Scientist: The target is an NADPH-dependent FMN reductase-like domain-containing protein from Campylobacterales.

Target sequence: MKNIAIITASVKKNMQLAHNIQEVVAELEQQSEIIDLVALDLPMYTSIIEDEKGIPQDVKDLAKHLQTFDALIVVSPEYNGSMPPVLNNAIAWVSRVGDDFRAIFNQKFIALASHSGGGGLRGNDAVRAMFSYIGANVLSREIINNYSKEYKKETVVSIVKELVDYSG

Starting minibinder sequence: GDDDEDDAYDAAYYRYYLKYYAHRYKKAKKKGDKKAARFYKNQTKYFYNQYYALVNGINADDYEIDDKDFDYLISILDV

The predicted pose of the binder on its target:
């Protein structure tokens, strides 16, 4: 039995997609937890804030918590052809915990999902580049919901099965 | 609008990740890491299938590289 973090970086349709994915994870007899980065409300990362106030406890707790999961599913919209600021900010913060910016995500299996009014592909491209750089094993197949691609449960089941298999 | 309509990733995107995962596959094979090699092989195949389909104007769902052609691909890639 694997424990999967479903990371959300926005509300409404992407949160609904996250819940749909969580339902699939449960049907596959795996555990999951939704980690809502919007609700976490981390401060904006700057080196000035880190120098003056240190690393927030919420960031340290998130970093420890993320390391306990066998795999991640990152559910984010596409903002201006890129990732939402809240996702970028959260990863910037957790990478400051400890001595190795890759420690949390190195070799971690990650699947990408997006609900977007546009295509969603460019947002996922940016997210893939970020996680690949910090050492994650990002699955090539993506869960894309957009104006022309409705939610397809069988595709999500297939991708989650792959993620579970690789993380084992 | 329609200019924001995402049709697909382009050939350069698929070629980049094809080479990225092929490189990792070669390294995993050399180390004898069978689990990593299996993962990287499958990712390499996916990106190649997408690249091949795009370049040849066919549906990616209608193409799957076989093991013989995969081995050849790996042998000729400089990664």
């Amino acid at each position: 039995m694997k424990n999967i973090a479903i990371i959300t970086a926005s509300v409404k349709k992407n949160m609904q997609l996250a819940h749909n994915i969580q339902e699939v994870v449960a049907e596959l007899e795996q555990q999951s937890e939704i980690i809502d980065l919007v609700a976490l409300d981390l401060p904006m990362y700057t080196s000035i804030i880190e120098d003056e106030k240190g690393i927030p406890q919420d960031v340290k707790d998130l970093a420890k918590h993320l390391q306990t999961f066998d795999a991640l599913i990152v559910v984010s919209p596409e903002y201006n052809g890129s990732m939402p600021p809240v996702l970028n900010n959260a990863i910037a913060w957790v990478s400051r915990v400890g001595d190795d910016f890759r420690a949390i995500f190195n070799q971690k299996f990650i699947a990408l999902a997006s609900h977007s009014g546009g295509g969603g592909l460019r947002g996922n491209d940016a997210v893939r580049a970020m996680f690949s750089y910090i050492g994650a094993n990002v699955l090539s197949r993506e869960i894309i919901n957009n104006y022309s691609k409705e939610y397809k449960k069988e595709t999500v089941v297939s991708i989650v099965k792959e993620l579970v298999d690789y993380s084992g | 609008g329609d200019d924001d309509e995402d049709d697909a990733y382009d050939a350069a995107y698929y070629r980049y990740y094809l080479k990225y995962y092929a490189h990792r596959y070669k390294k995993a094979k050399k180390k004898g890491d069978k689990k990593a090699a299996r993962f990287y092989k499958n990712q390499t195949k996916y990106f190649y299938n997408q690249y091949y389909a795009l370049v040849n104007g066919i549906n990616a769902d209608d193409y799957e590289i076989d093991d013989k052609d995969f081995d050849y691909l790996i042998s000729i890639l400089d990664v």

All structures and effects on binding here are computed rather than measured.

What does Q43→F do to the binder? Its Q43, in helix 2, rests against the target's S140 and hydrogen-bonds to it, backbone included.

Colleague: It is predicted to diminish binding severely, and the variant cannot be placed reliably on the target. Phenylalanine cannot make those hydrogen bonds, and its ring may be too bulky here.

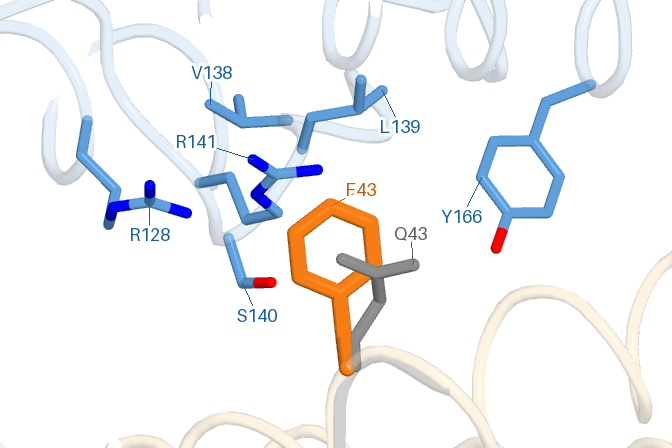
Q43→F laid onto the parent's pose near target S140 and R141, with the old side chain gray, the new one orange and target residues blue. These views use one predicted model apiece and draw its polar contacts as dashes; a bond that most other predictions lack is treated as absent in the text.

Scientist: What about N42→S/F47→N, also in helix 2? N42 hydrogen-bonds to the target's Y166, and F47 lies against its S140.

Colleague: The score is about level, so the parent stays. Serine keeps the bond to Y166, and asparagine forms one to S140, which may offset the lost ring. In helix 1, the binder's Y9 switches from target L121 and E142 to R122 and D125.

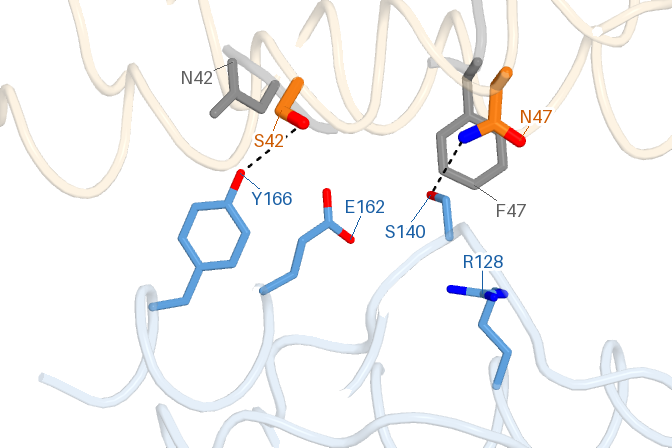
N42→S/F47→N with target S140 and Y166.

Scientist: And F39→L/Y40→N? F39 nestles among the target's F109, N137, L139 and Y166, while Y40 hydrogen-bonds to that same N137.

Colleague: This variant is far inferior by the score, with no dependable pose. Removing both rings probably leaves a largely hydrophobic patch poorly covered, though neither change can be blamed individually.

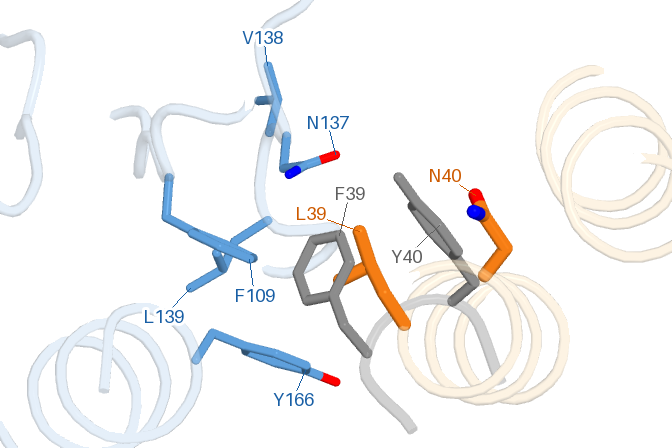
F39→L/Y40→N with target F109, N137, L139 and Y166.

Scientist: In helix 1, Y17 leans on the target's R128. How does Y17→W fare?

Colleague: It is predicted to boost binding greatly and becomes the parent. Tryptophan keeps R128 and extends across A129 and S132 on the same target helix. Its broader ring probably buries more surface, since those small side chains leave room. The binder's Y20 also settles against target S132, and its Y40 against N137.

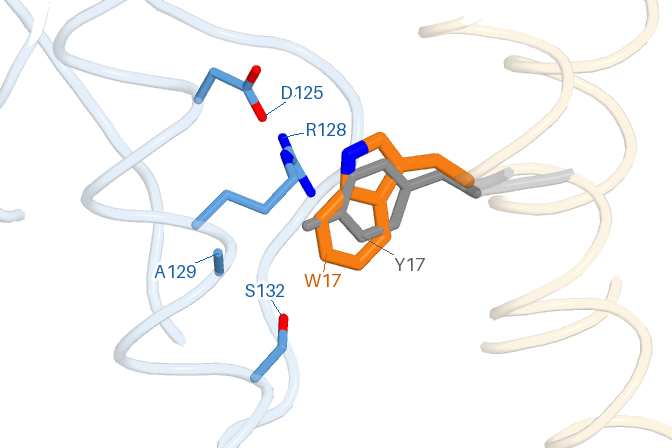
Y17→W with target R128, A129 and S132.

Scientist: Take D6→E/N42→R. D6, early in helix 1, only grazes the target's G119, L121 and R122, and N42 has its bond to target Y166.

Colleague: By the score, the pair is inferior to the parent. Glutamate still only brushes the target. Arginine forms a salt bridge with target E162 and lies against Y166, but loses the hydrogen bond, which may be a poor trade.

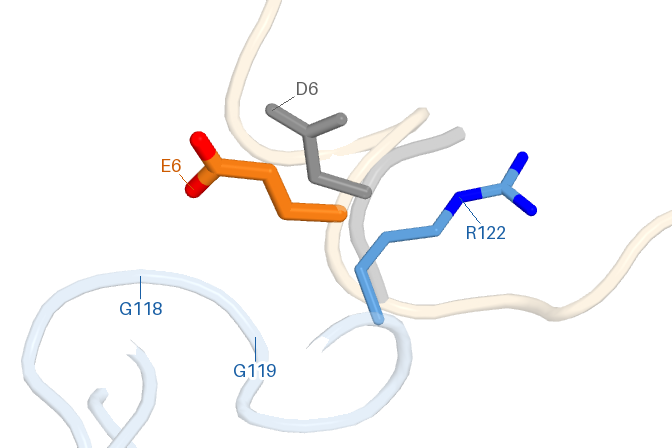
D6→E near target G118, G119 and R122.

Scientist: What happens with D7→L/F39→Y? D7 hardly reaches the target's G118, L121, S148 and K149, while F39 sits in the patch around target F109.

Colleague: Predicted binding is sharply diminished, and no convincing pose emerges. Tyrosine's hydroxyl might be crowded or buried without a partner, but the leucine could also be responsible.

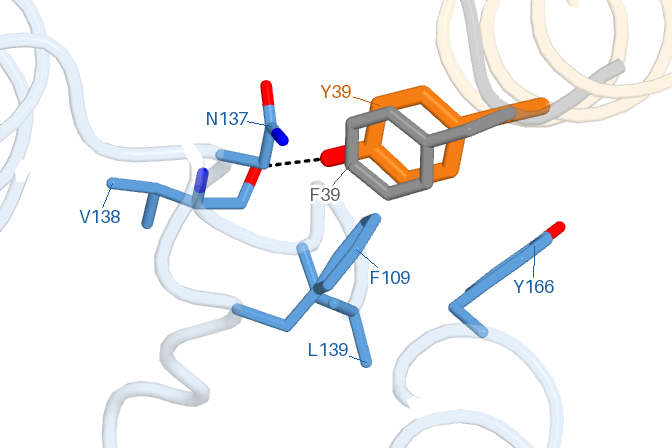
F39→Y with target F109, N137, L139 and Y166.

Scientist: And N42→R alone, replacing the asparagine bonded to the target's Y166?

Colleague: It is far inferior by the score. Arginine again pairs with target E162, but comes close to the positive R141, and the binder's R38 loses its salt bridge to target D165. Repulsion and the lost bonds probably outweigh the new pairing. The contacts don't explain why the penalty is milder alongside D6→E.

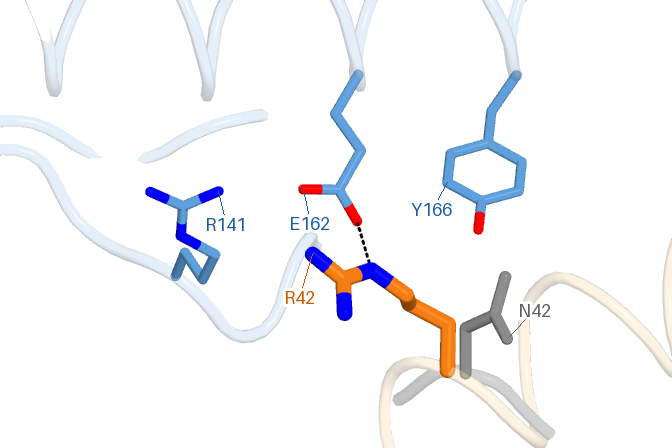
N42→R with target R141, E162 and Y166.

Scientist: How about Q43→G/Y46→D in helix 2? Q43 now hydrogen-bonds to the target's S140 and Y166, and Y46 rests on its S140 and R141.

Colleague: The pair is superior by the score and is carried forward as the parent. Glycine scarcely touches S140, while aspartate hydrogen-bonds to it. The pose shifts, with the binder's Y9 moving to target R122 and D125 and its D10 meeting L121. Smaller side chains may let the helices seat better, which would fit the result for phenylalanine at 43, but neither change can take the credit alone.

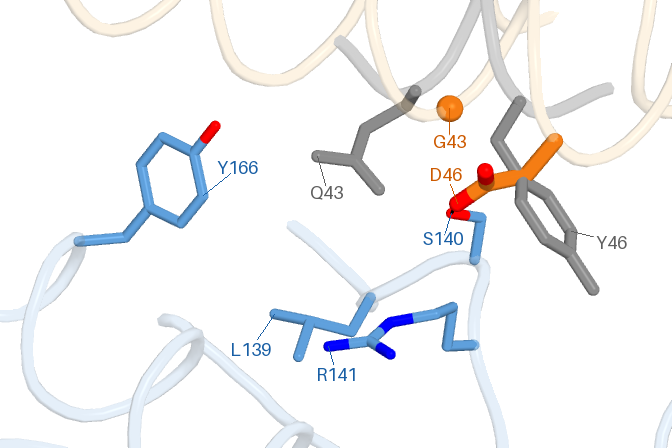
Q43→G/Y46→D with target S140, R141 and Y166.

Scientist: What of Y13→A/A36→M? Y13, in helix 1, covers the target's L121 and D125 and hydrogen-bonds to its E142. A36, in helix 2, has no lasting contact.

Colleague: Predicted binding is essentially unchanged, so the parent is kept. Alanine only skims D125, while methionine reaches target F109. The binder's R38 and F39 backbone gain hydrogen bonds to target Y166, though its Y40 packs less against N137. Gains and losses may cancel, or both may be small.

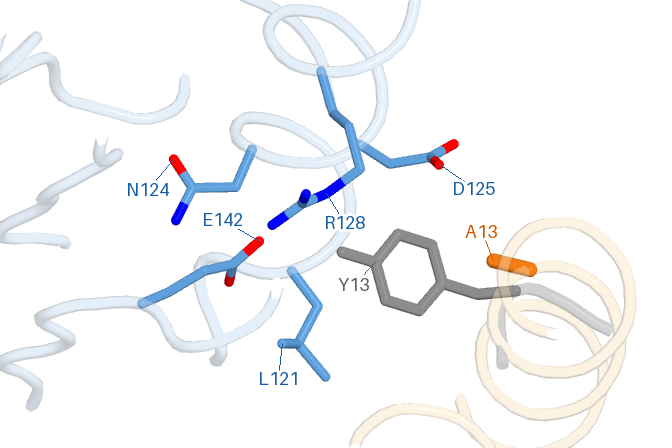
Y13→A with target L121, D125 and E142.

Scientist: And D6→E/K31→A? In this parent D6 forms a salt bridge with the target's R122, while K31, in helix 1, stays clear of the target.

Colleague: The score hardly moves, and neither change is adopted. Glutamate preserves the bridge, so either acid seems to serve, and alanine makes no regular contact.

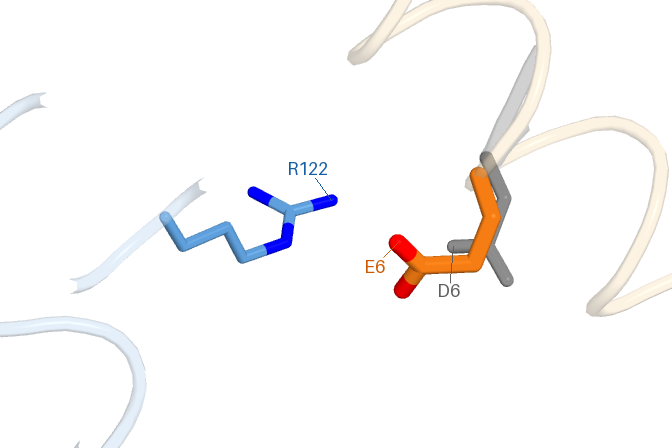
D6→E with target R122.

Scientist: R15, in helix 1, has no persistent partner on the target. What does R15→K do?

Colleague: It ties with the parent, which stands. Lysine keeps the positive charge and likewise stays off the interface.

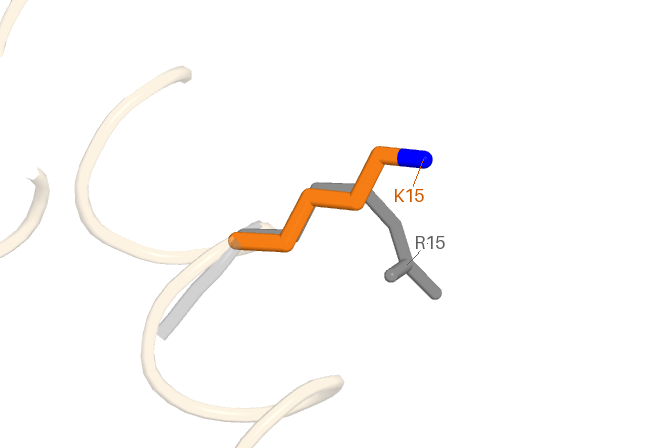
R15→K, with no target residue close enough to draw.

Scientist: Consider Y14→W/Y20→F in the same helix. Y14 touches the target's L121, and Y20 its S132.

Colleague: Binding is predicted to be much the same, so neither is retained. Both rings keep their partners, and the binder's R24 adds hydrogen bonds to the target backbone at S132 and A136. Unlike at 17, tryptophan finds no additional residues to cover, which may be why it adds little.

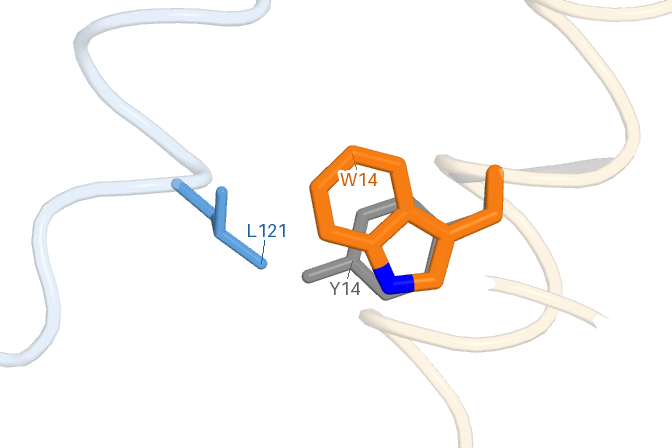
Y14→W with target L121.

Scientist: What about D61→A, at a binder loop position with no regular target contact?

Colleague: It makes no real difference to the score, and the parent remains. Alanine doesn't engage the target either, so this charge appears dispensable.

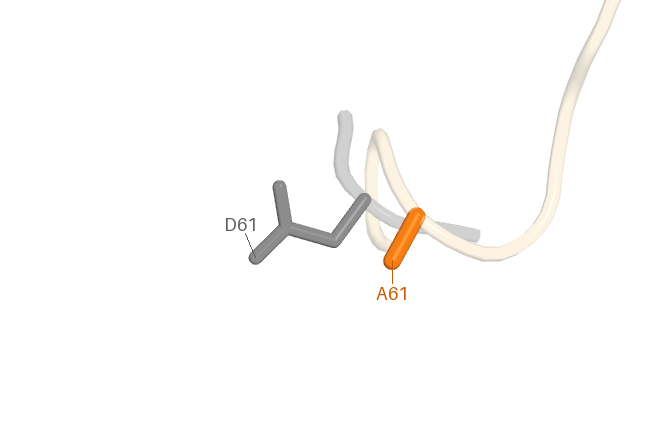
D61→A, with no target residue within drawing range.

Scientist: And F39→S? The ring currently contacts the target's F109, N137, V138, L139 and Y166.

Colleague: That is predicted to diminish binding, so phenylalanine stays. Serine still touches F109 and Y166 and hydrogen-bonds to N137, but gives up V138 and L139. The pose shifts, returning the binder's Y9 to target L121 and E142. A small polar group probably cannot replace the ring's hydrophobic burial.

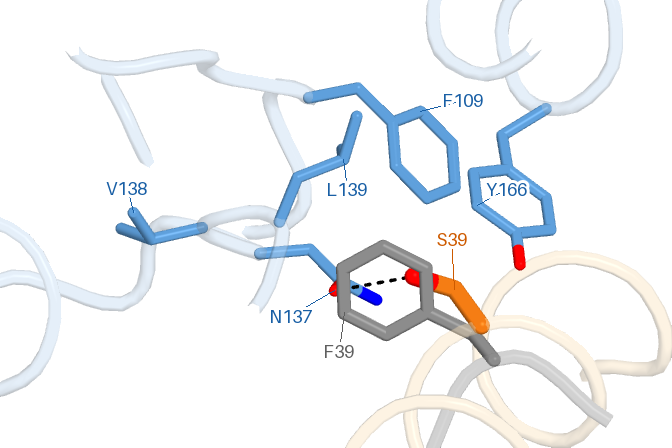
F39→S with target F109, N137, V138, L139 and Y166.

Scientist: How does Y13→D compare, replacing the ring that meets the target's L121, D125 and E142?

Colleague: It comes out inferior by the score. Aspartate forms a salt bridge with target R122 but sits near the negative D125. The pose moves, and the binder's D10 and Y14 leave target L121, while its Y9 slips off R122. Since alanine was tolerated here in a pair, the added charge is a likelier cause than the missing ring.

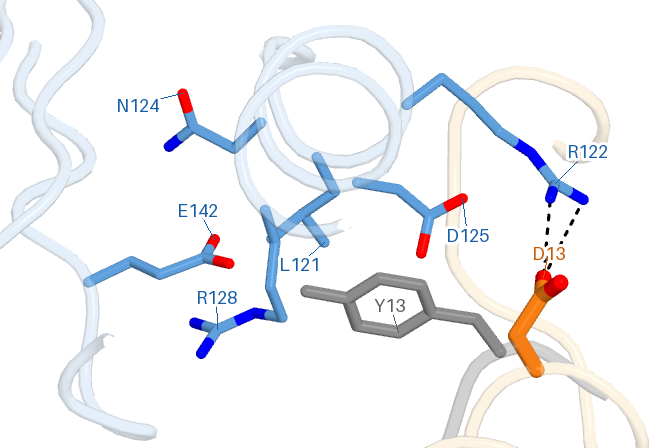
Y13→D with target L121, R122, D125 and E142.

Scientist: And D6→E/Y13→A? D6 pairs with the target's R122, and Y13 has those contacts with L121, D125 and E142.

Colleague: The variant scores on a par with the parent, which is kept. Glutamate holds the bridge, and alanine only grazes D125. With no methionine at 36 to compensate, this suggests that Y13 contributes less than its contacts imply.

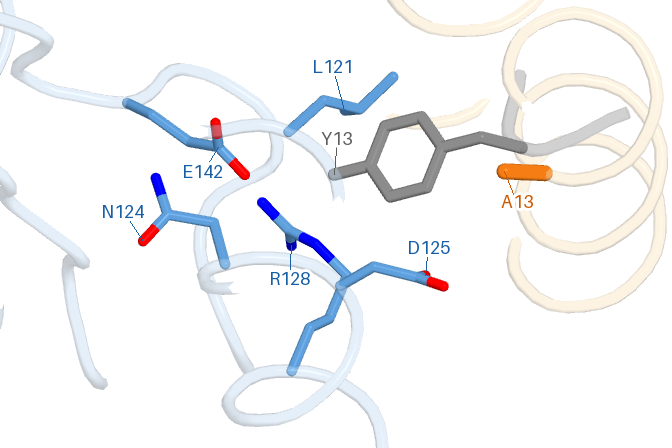
Y13→A with target L121, D125 and E142.

Scientist: What about I76→V in helix 3, where isoleucine has no consistent target contact?

Colleague: Predicted binding holds steady, and the parent stays. Valine is a similar hydrophobic residue and also lies away from the interface.

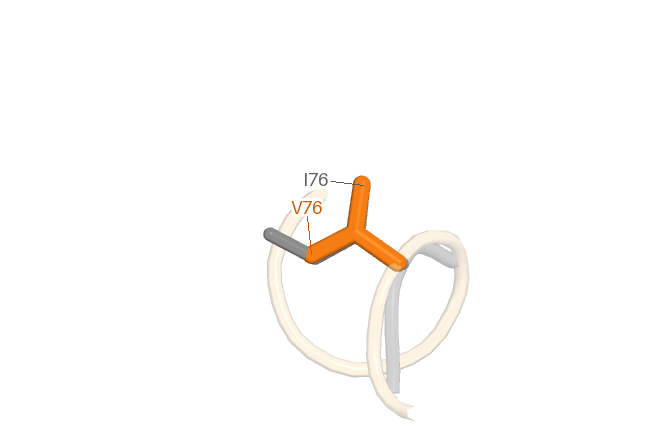
I76→V, with no target residue near enough to show.

Scientist: Which design is best overall?

Colleague: The one carrying Y17→W/Q43→G/Y46→D. It is far superior to the start by the score, and its interface is predicted with confidence.

Final sequence: GDDDEDDAYDAAYYRYWLKYYAHRYKKAKKKGDKKAARFYKNGTKDFYNQYYALVNGINADDYEIDDKDFDYLISILDV

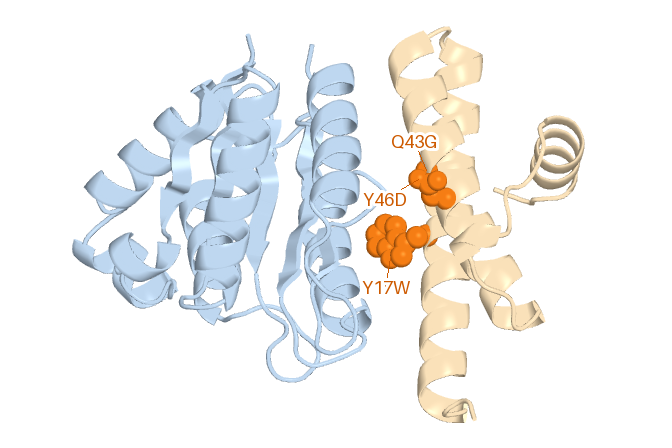
The whole final complex, with the target pale blue, the binder pale orange and side chains that differ from the start as orange spheres.

Scientist: So what does this target want from a binder?

Colleague: The predictions favor two aromatic anchors: tryptophan at binder position 17, across target R128, A129 and S132, and phenylalanine at 39, in the patch formed by target F109, N137, V138, L139 and Y166. Near target S140 they favor small side chains, with glycine at 43 and a hydrogen-bonding aspartate at 46, though these are supported only as a pair. Position 42 suits a short polar residue bonded to target Y166, and either acid at 6 can pair with target R122. Position 13 tolerates alanine, and the changes away from the interface matter little.

They disfavor phenylalanine at 43, serine at 39, arginine at 42 and aspartate at 13. Those last two each gain a salt bridge yet lower predicted binding, so check for like charges nearby before adding a charged residue.